# Editing a minibinder against a MarR family regulator

The target is a MarR family winged helix-turn-helix transcriptional regulator from Raoultibacter.

Target sequence: MERGGGTVSGKHADSVYYRVLDDALSLSEKIEQMGRKRFDELTGRQIMFLAMISSFDEKPSLGDMARKARCSHQNAKTVLGALHKKGFLDFKLDADDQRVLRIHLTKKGRAVGLRALEELDRLVSRIGENVDREAAEAFADVIAELSEAFGGTFSLMGDGQEEQAAL

Starting binder sequence: QIEEALDKYYEVLFELPEDGGEFSPAEVALFRKVEKLVLKAKDEEEVEEILEYLREQYEEIREEEEEEEE

Computed backbone of the complex, before any changes:
Amino acid sequence: MERGGGTVSGKHADSVYYRVLDDALSLSEKIEQMGRKRFDELTGRQIMFLAMISSFDEKPSLGDMARKARCSHQNAKTVLGALHKKGFLDFKLDADDQRVLRIHLTKKGRAVGLRALEELDRLVSRIGENVDREAAEAFADVIAELSEAFGGTFSLMGDGQEEQAAL
Amino acid sequence: QIEEALDKYYEVLFELPEDGGEFSPAEVALFRKVEKLVLKAKDEEEVEEILEYLREQYEEIREEEEEEEE
Repeated sequence: MERGGGTVSGKHADSVYYRVLDDALSLSEKIEQMGRKRFDELTGRQIMFLAMISSFDEKPSLGDMARKARCSHQNAKTVLGALHKKGFLDFKLDADDQRVLRIHLTKKGRAVGLRALEELDRLVSRIGENVDREAAEAFADVIAELSEAFGGTFSLMGDGQEEQAAL
Repeated sequence: QIEEALDKYYEVLFELPEDGGEFSPAEVALFRKVEKLVLKAKDEEEVEEILEYLREQYEEIREEEEEEEE
């Protein structure tokens, strides 16, 4: 077990599990930077949420968004609240079922959401061209498991003071 | 403005549920009552008082419903 050449201080530094953490954080930063270059006032997560909302045929609820984004309801509320504060969406009770609060894009939100969808489509296509389908599925499964184990890690994108006391 | 008051009301409705589920019949009844009060409010101070009432009543309904789920 003697380690030659490298004076690595701990066996965890060689662990694939440390690489998973490092690479996930690095990838997240890359995605965030892409968003910042194209959408000046939005985080990458906010851009993804606008694209998701734009993809629904019916106006989504909070639950729909949490399920689509594979995050906790509280994490979804934080992102949606920030988007509301920035003027991208409004909340309204469903006209036919007042048990459900629906998310409506404003004119501003629809415009940015369409652009976000186009960028998402491009990125998805590049992933499909560069990553084997089975590897991508395994990666998605691992991310889902880790997200559940960590209790919804949305704030890891940490792009400023996005969380605000409920307004 | 009436639009501003309704926006604050919907913000509260969005923030209240922790579980993201559908509202119960008692909650819906509360919301209808509160909406009428918000539409009749004279100024922003009265709107804030109505929204505090909403938060308090919602919490009471949730506590009752959680006890009944047993």

Every structure and effect on binding described here came from computation, not from measurement.

## E11R and R55P

The E11R/R55P mutant ranked far worse than the starting design, which remained the template. The binder's E11, in helix 1, had packed against and hydrogen-bonded to the target's H84, while R55, in helix 3, had no stable contact. The mutant could not be placed reliably. Arginine may have suited H84 poorly, or proline may have disrupted helix 3.

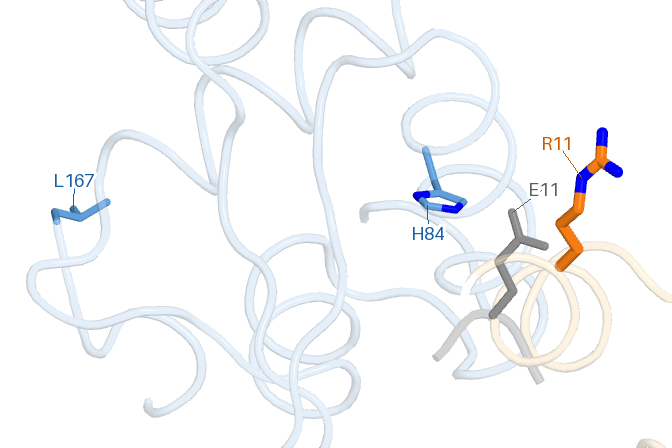
E11R near the target's H84 and L167, with the old side chain gray, the new one orange and target residues blue. Each close-up shows one of several predicted models, with close polar atoms joined by dashes; only those that persist from model to model count as bonds in the text.

## E22P and E70Q

With E22P and E70Q, predicted binding was essentially unchanged, and the template stayed. In the binder loop following helix 1, E22 had formed a salt bridge with the target's R99 and packed against R99 and V100. Proline kept only the R99 packing, but removed a negative charge near the target's D97, perhaps offsetting the loss. Neither terminal residue, E70 or Q70, engaged the target.

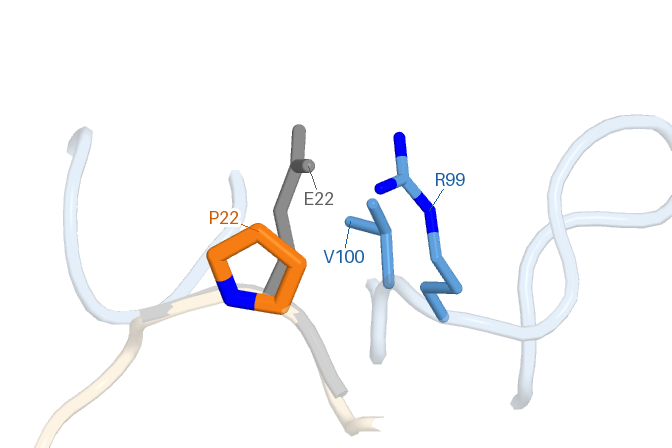
E22P with the target's R99 and V100.

## E15K and G20D

E15K with G20D gave a predicted loss and was dropped. The binder's E15 had hydrogen-bonded through its backbone to the target's K77, and loop residue G20 had grazed the target's L62, G63 and H73. No dependable pose emerged. Lysine might have repelled K77, or the loop might have needed glycine's flexibility.

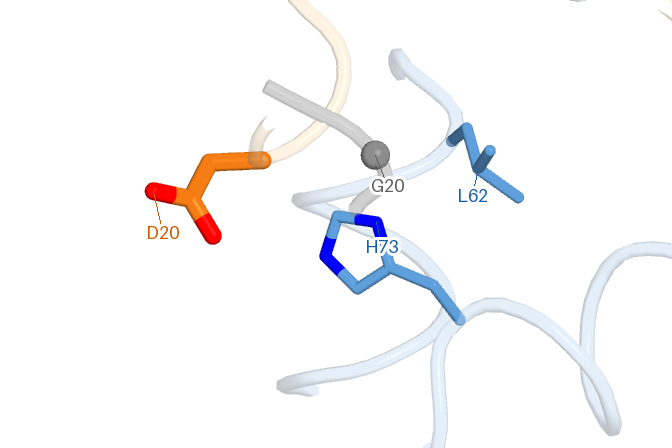
G20D beside the target's L62 and H73.

## K8Q and E11Y

K8Q and E11Y brought a large predicted gain, and this mutant became the template. Position 8 of helix 1 made no lasting contact before or after. Y11 gave up glutamate's hydrogen bond to the target's H84 but packed against both H84 and F91. An aromatic ring meeting two other rings was the likeliest explanation, although the edits were not separated.

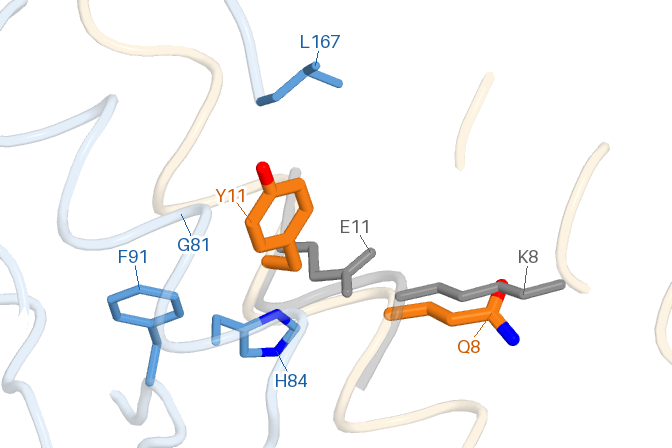
E11Y and K8Q, with the target's G81, H84, F91 and L167.

## E22Y and F23E

The E22Y/F23E mutant ranked far below the template and was discarded. Its placement was uncertain. The edits removed both the binder's salt bridge to the target's R99 and the F23 ring, which had packed against the target's L93 and R99. Since E22P had been tolerated, I suspected the exchange of that ring for a charge beside a leucine.

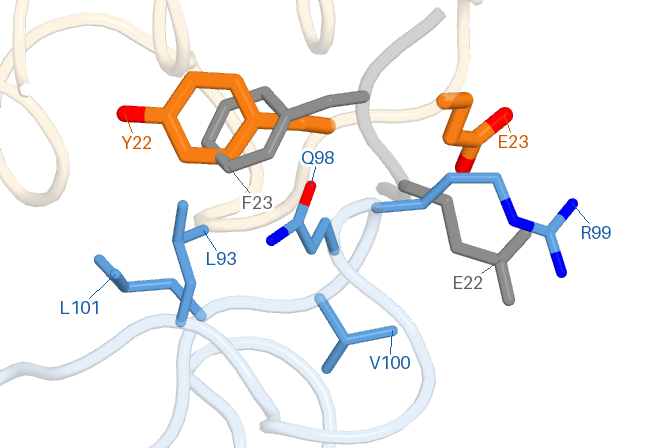
E22Y and F23E laid onto the earlier design's pose, with the target's L93, Q98, R99, V100 and L101.

## F14M and E15M

A predicted loss followed F14M and E15M, so neither was kept. The binder's F14 had sat among the target's K77, L80, F91 and L101. M14 retained F91 and L101 but traded the other two for L62 and I103. M15 kept the backbone bond to K77 and added packing there, while Y11 lost the target's F91. A flexible chain may have filled this hydrophobic site less well than a ring.

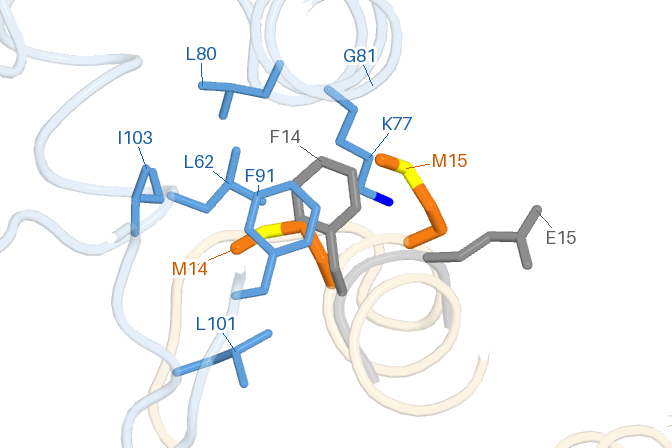
F14M and E15M, with the target's L62, K77, L80, G81, F91, L101 and I103.

## Y11E and E35K

Y11E with E35K ranked far worse and was rejected. The restored glutamate packed against the target's H84 but no longer reached F91, and position 35 in helix 2 had no settled contact in either form. Because Q8 was still present, this strengthened the case that tyrosine had driven the earlier gain.

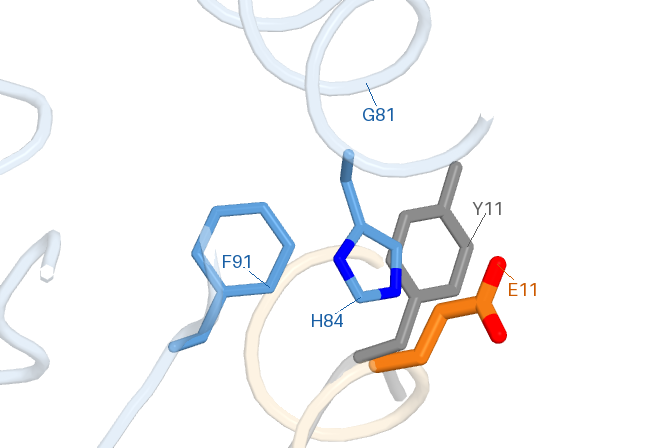
Y11E with the target's G81, H84 and F91.

## D7P and E22Q

D7P and E22Q produced a large predicted loss, leaving the template unchanged. The binder's D7 had hydrogen-bonded to the target's H84, despite lying near the like-charged D90. Proline lost that bond and may have distorted helix 1. Q22 still packed against the target's R99, with a hydrogen bond replacing the salt bridge, seemingly the milder change.

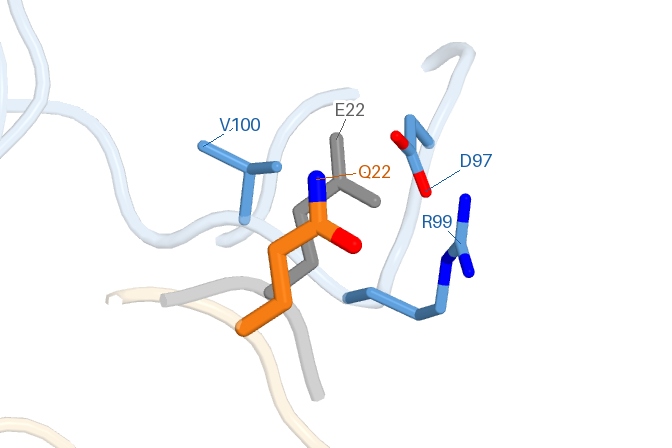
E22Q with the target's D97, R99 and V100.

## D7N and G20H

The D7N/G20H mutant ranked worse and was set aside. N7 lost the bond to the target's H84, and H20 only brushed the target's H73, where glycine had made a backbone hydrogen bond. The loop also shifted: the backbone bond to the target's K77 passed from P17 to L16, and E22 left V100. Either lost hydrogen bond could have outweighed removing the charge near D90.

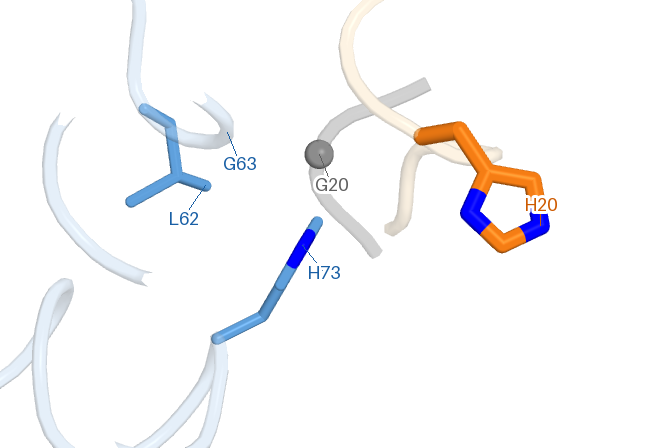
G20H with the target's L62, G63 and H73.

## Q1S and L13I

Q1S and L13I yielded a predicted gain and were carried into the template. The binder's first residue stayed free of stable contacts. I13, in helix 1, packed against the target's L93 and L101 just as leucine had, while F31 in helix 2 newly met L93. The branched isoleucine may have let both helices settle around that leucine.

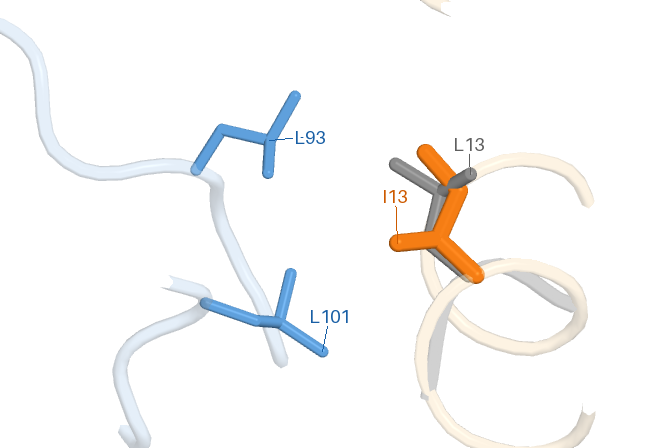
L13I with the target's L93 and L101.

## D7S and E22P

For D7S with E22P the predicted loss was large, and the template stood. No trustworthy pose was found. E22P had been tolerated in the starting background, which cast suspicion on serine, perhaps too short to replace aspartate's bond to the target's H84.

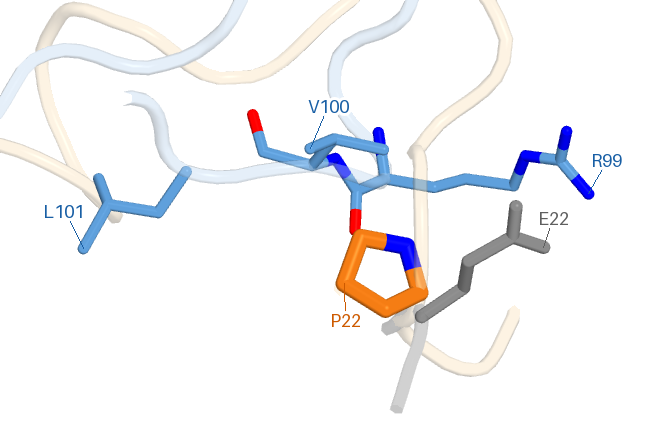
E22P laid onto the earlier design's pose, with the target's R99, V100 and L101.

## E18D and F31R

E18D and F31R ranked far worse and were not retained. The binder's loop residue E18 had made only glancing contact with the target's H73, whereas F31 had packed against L93. With the mutant's position unresolved, I could only infer that a charged arginine suited that hydrophobic contact poorly.

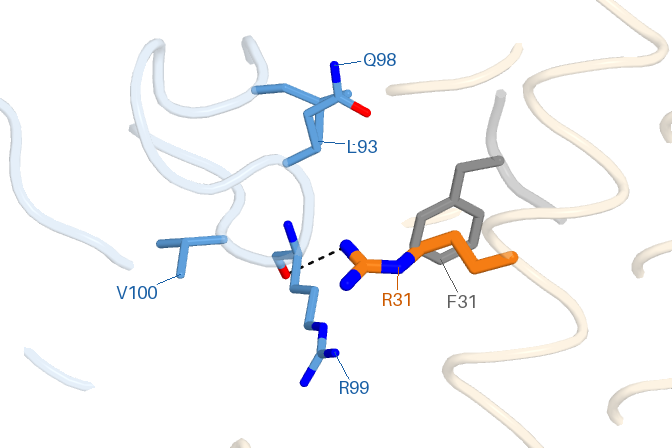
F31R with the target's L93, Q98, R99 and V100.

## F14N and F23Y

Combining F14N and F23Y caused a large predicted loss, and both were dropped. The complex could not be modelled with confidence. Small, polar asparagine would probably have left the site between the target's L80, F91 and L101 underfilled, although the hydroxyl added at binder position 23, near the target's L93, may have contributed.

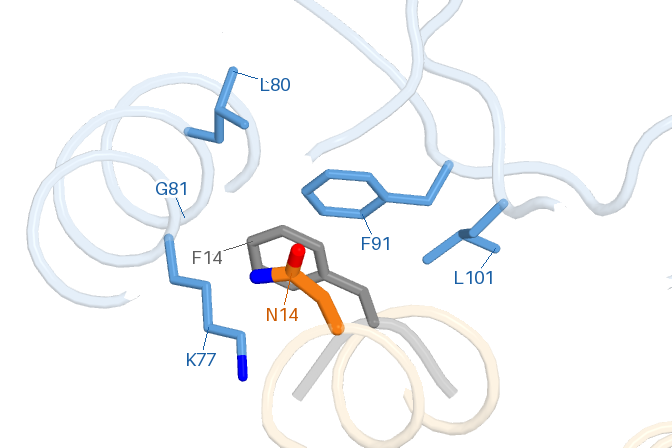
F14N with the target's K77, L80, G81, F91 and L101.

## E22A and R32Y

The template held against E22A/R32Y, which ranked far worse. A22 kept only packing against the target's R99, and Y32 lost the hydrogen bond and packing that arginine had made from helix 2 with the target's Q98. Backbone bonds to the target's K77 moved from P17 to F14 and L16, G20 released H73, and F23 left L93. Weakening two neighbouring anchors apparently unsettled the loop.

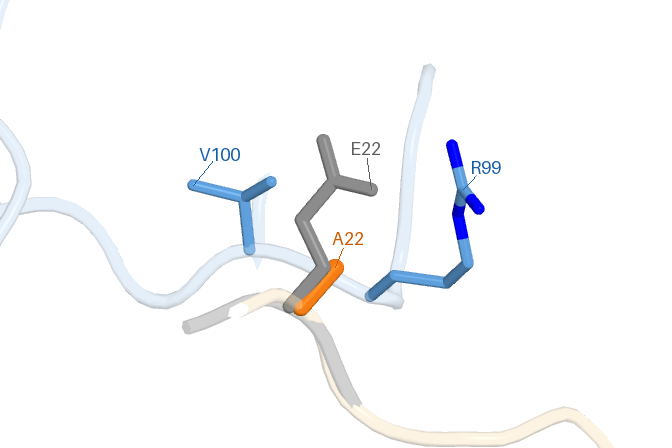
E22A with the target's R99 and V100.

## D7E and F23Y

D7E with F23Y showed a large predicted loss and was abandoned. The longer E7 lost the bond to the target's H84 yet stayed near D90, keeping the likely repulsion without the compensation. Y23 preserved phenylalanine's contacts and added the target's L101, though its hydroxyl may have been unwelcome among leucines.

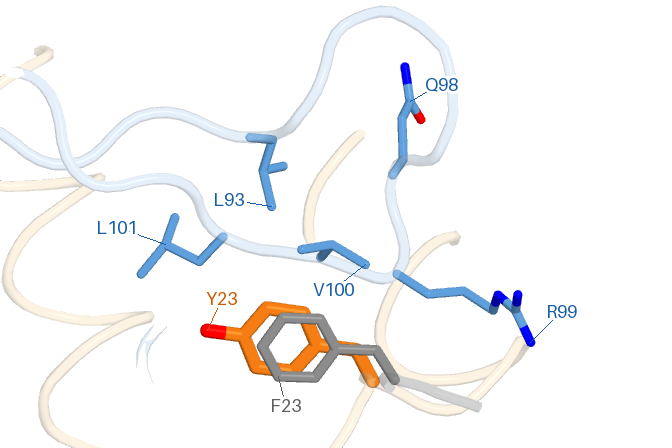
F23Y with the target's L93, Q98, R99, V100 and L101.

## I13M and E15Q

The I13M/E15Q mutant ranked far worse, so the template remained. M13 still met the target's L93 and L101, and Q15 kept the backbone bond to K77. However, the binder's F23 and F31 both lost L93, while F14 picked up the target's L62. The longer methionine may have disturbed the cluster around L93.

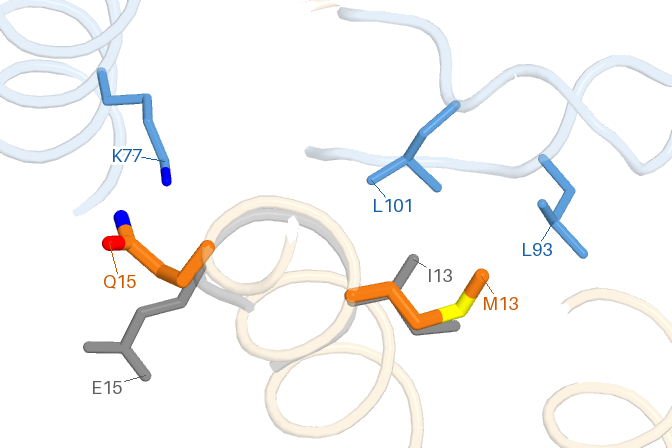
I13M and E15Q, with the target's K77, L93 and L101.

## F14Y and R32S

F14Y and R32S led to a large predicted loss and were left behind. Y14 kept phenylalanine's packing, added the target's G81, and hydrogen-bonded to the backbone of K77 and G81. S32 still bonded to the target's Q98 but no longer packed against it. These contacts did not readily explain the loss, though burying a hydroxyl can cost more than its bonds repay.

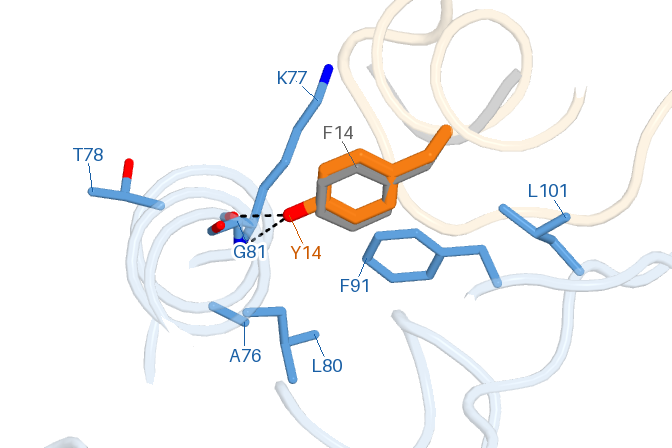
F14Y with the target's A76, K77, T78, L80, G81, F91 and L101.

## P17Q and E48Q

P17Q with E48Q ranked better and became the template. In the loop, Q17 retained proline's backbone bond to the target's K77 and added packing against L62, plausibly through its longer reach. The binder's R32 stopped packing against the target's Q98. Position 48 in helix 3 formed no persistent contact, although neutralizing it could have helped indirectly.

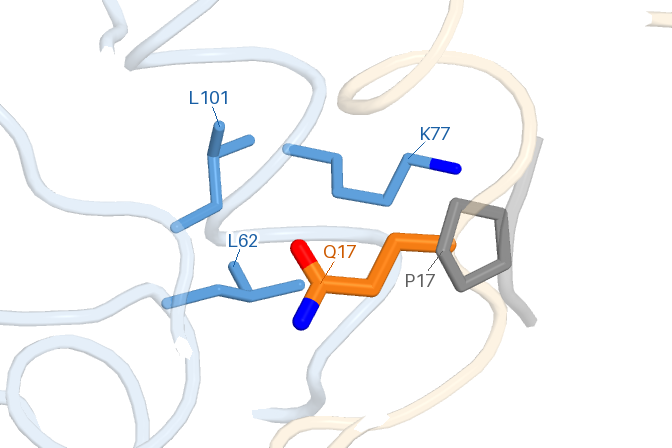
P17Q with the target's L62, K77 and L101.

## Y9N and F14L

Y9N and F14L gave a predicted loss and were not adopted. N9 lost tyrosine's faint contact with the target's L93. The smaller L14 kept the target's F91 and L101 but lost K77, L80 and G81. Helix 1 seemed to resettle: D7, Y10 and Y11 gained packing on H84, L101 and G81 respectively, while I13 lost L93.

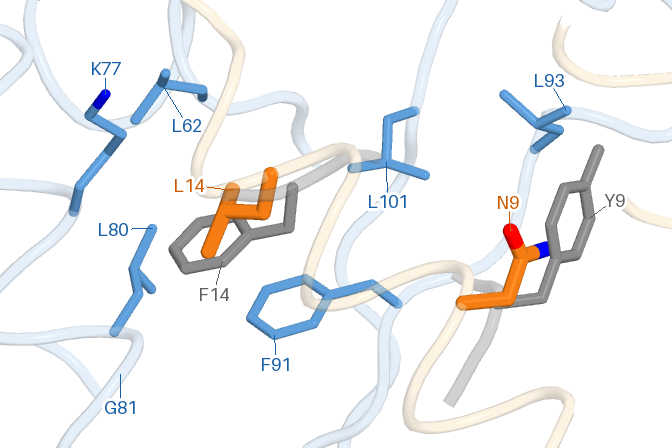
F14L and Y9N, with the target's L62, K77, L80, G81, F91, L93 and L101.

## The resulting design

The best design carried Q1S, K8Q, E11Y, L13I, P17Q and E48Q. It ranked far better than the start, with a confidently predicted interface.

Final binder sequence: SIEEALDQYYYVIFELQEDGGEFSPAEVALFRKVEKLVLKAKDEEEVQEILEYLREQYEEIREEEEEEEE

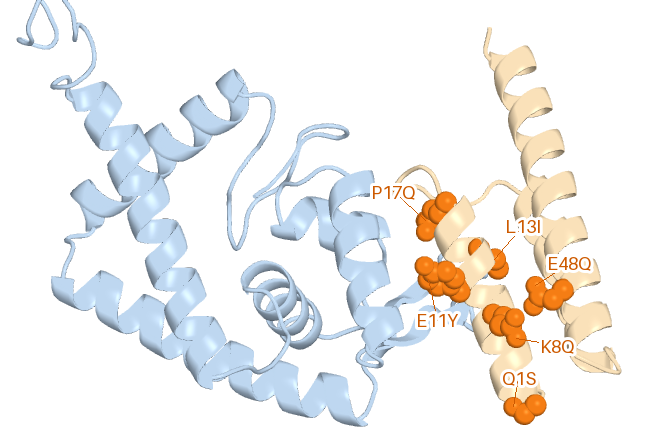
The final complex, with the target pale blue, the binder pale orange and side chains that differ from the start as orange spheres.

## What this target wants

The predictions favored hydrophobic packing from helix 1: tyrosine at binder position 11 against the target's H84 and F91, isoleucine at 13 against L93 and L101, and phenylalanine at 14 among K77, L80, G81, F91 and L101. The binder's Y10 and F31 also covered L93, while F23 and V28 packed against R99.

Around that core, the models favored D7 bonding to the target's H84, Q17 reaching L62, and R32 bonding to Q98. Binder positions 15, 17, 20 and 23 made backbone hydrogen bonds to the target's K77, H73 and R99, with glycine preferred at 20. E22's salt bridge to R99 appeared dispensable in the starting background.

Because edits came in pairs, individual preferences remained inferences. The predictions argued against replacing D7 or F14, putting charge at 11, 23 or 31, adding a hydroxyl to F23, and introducing proline into the helices.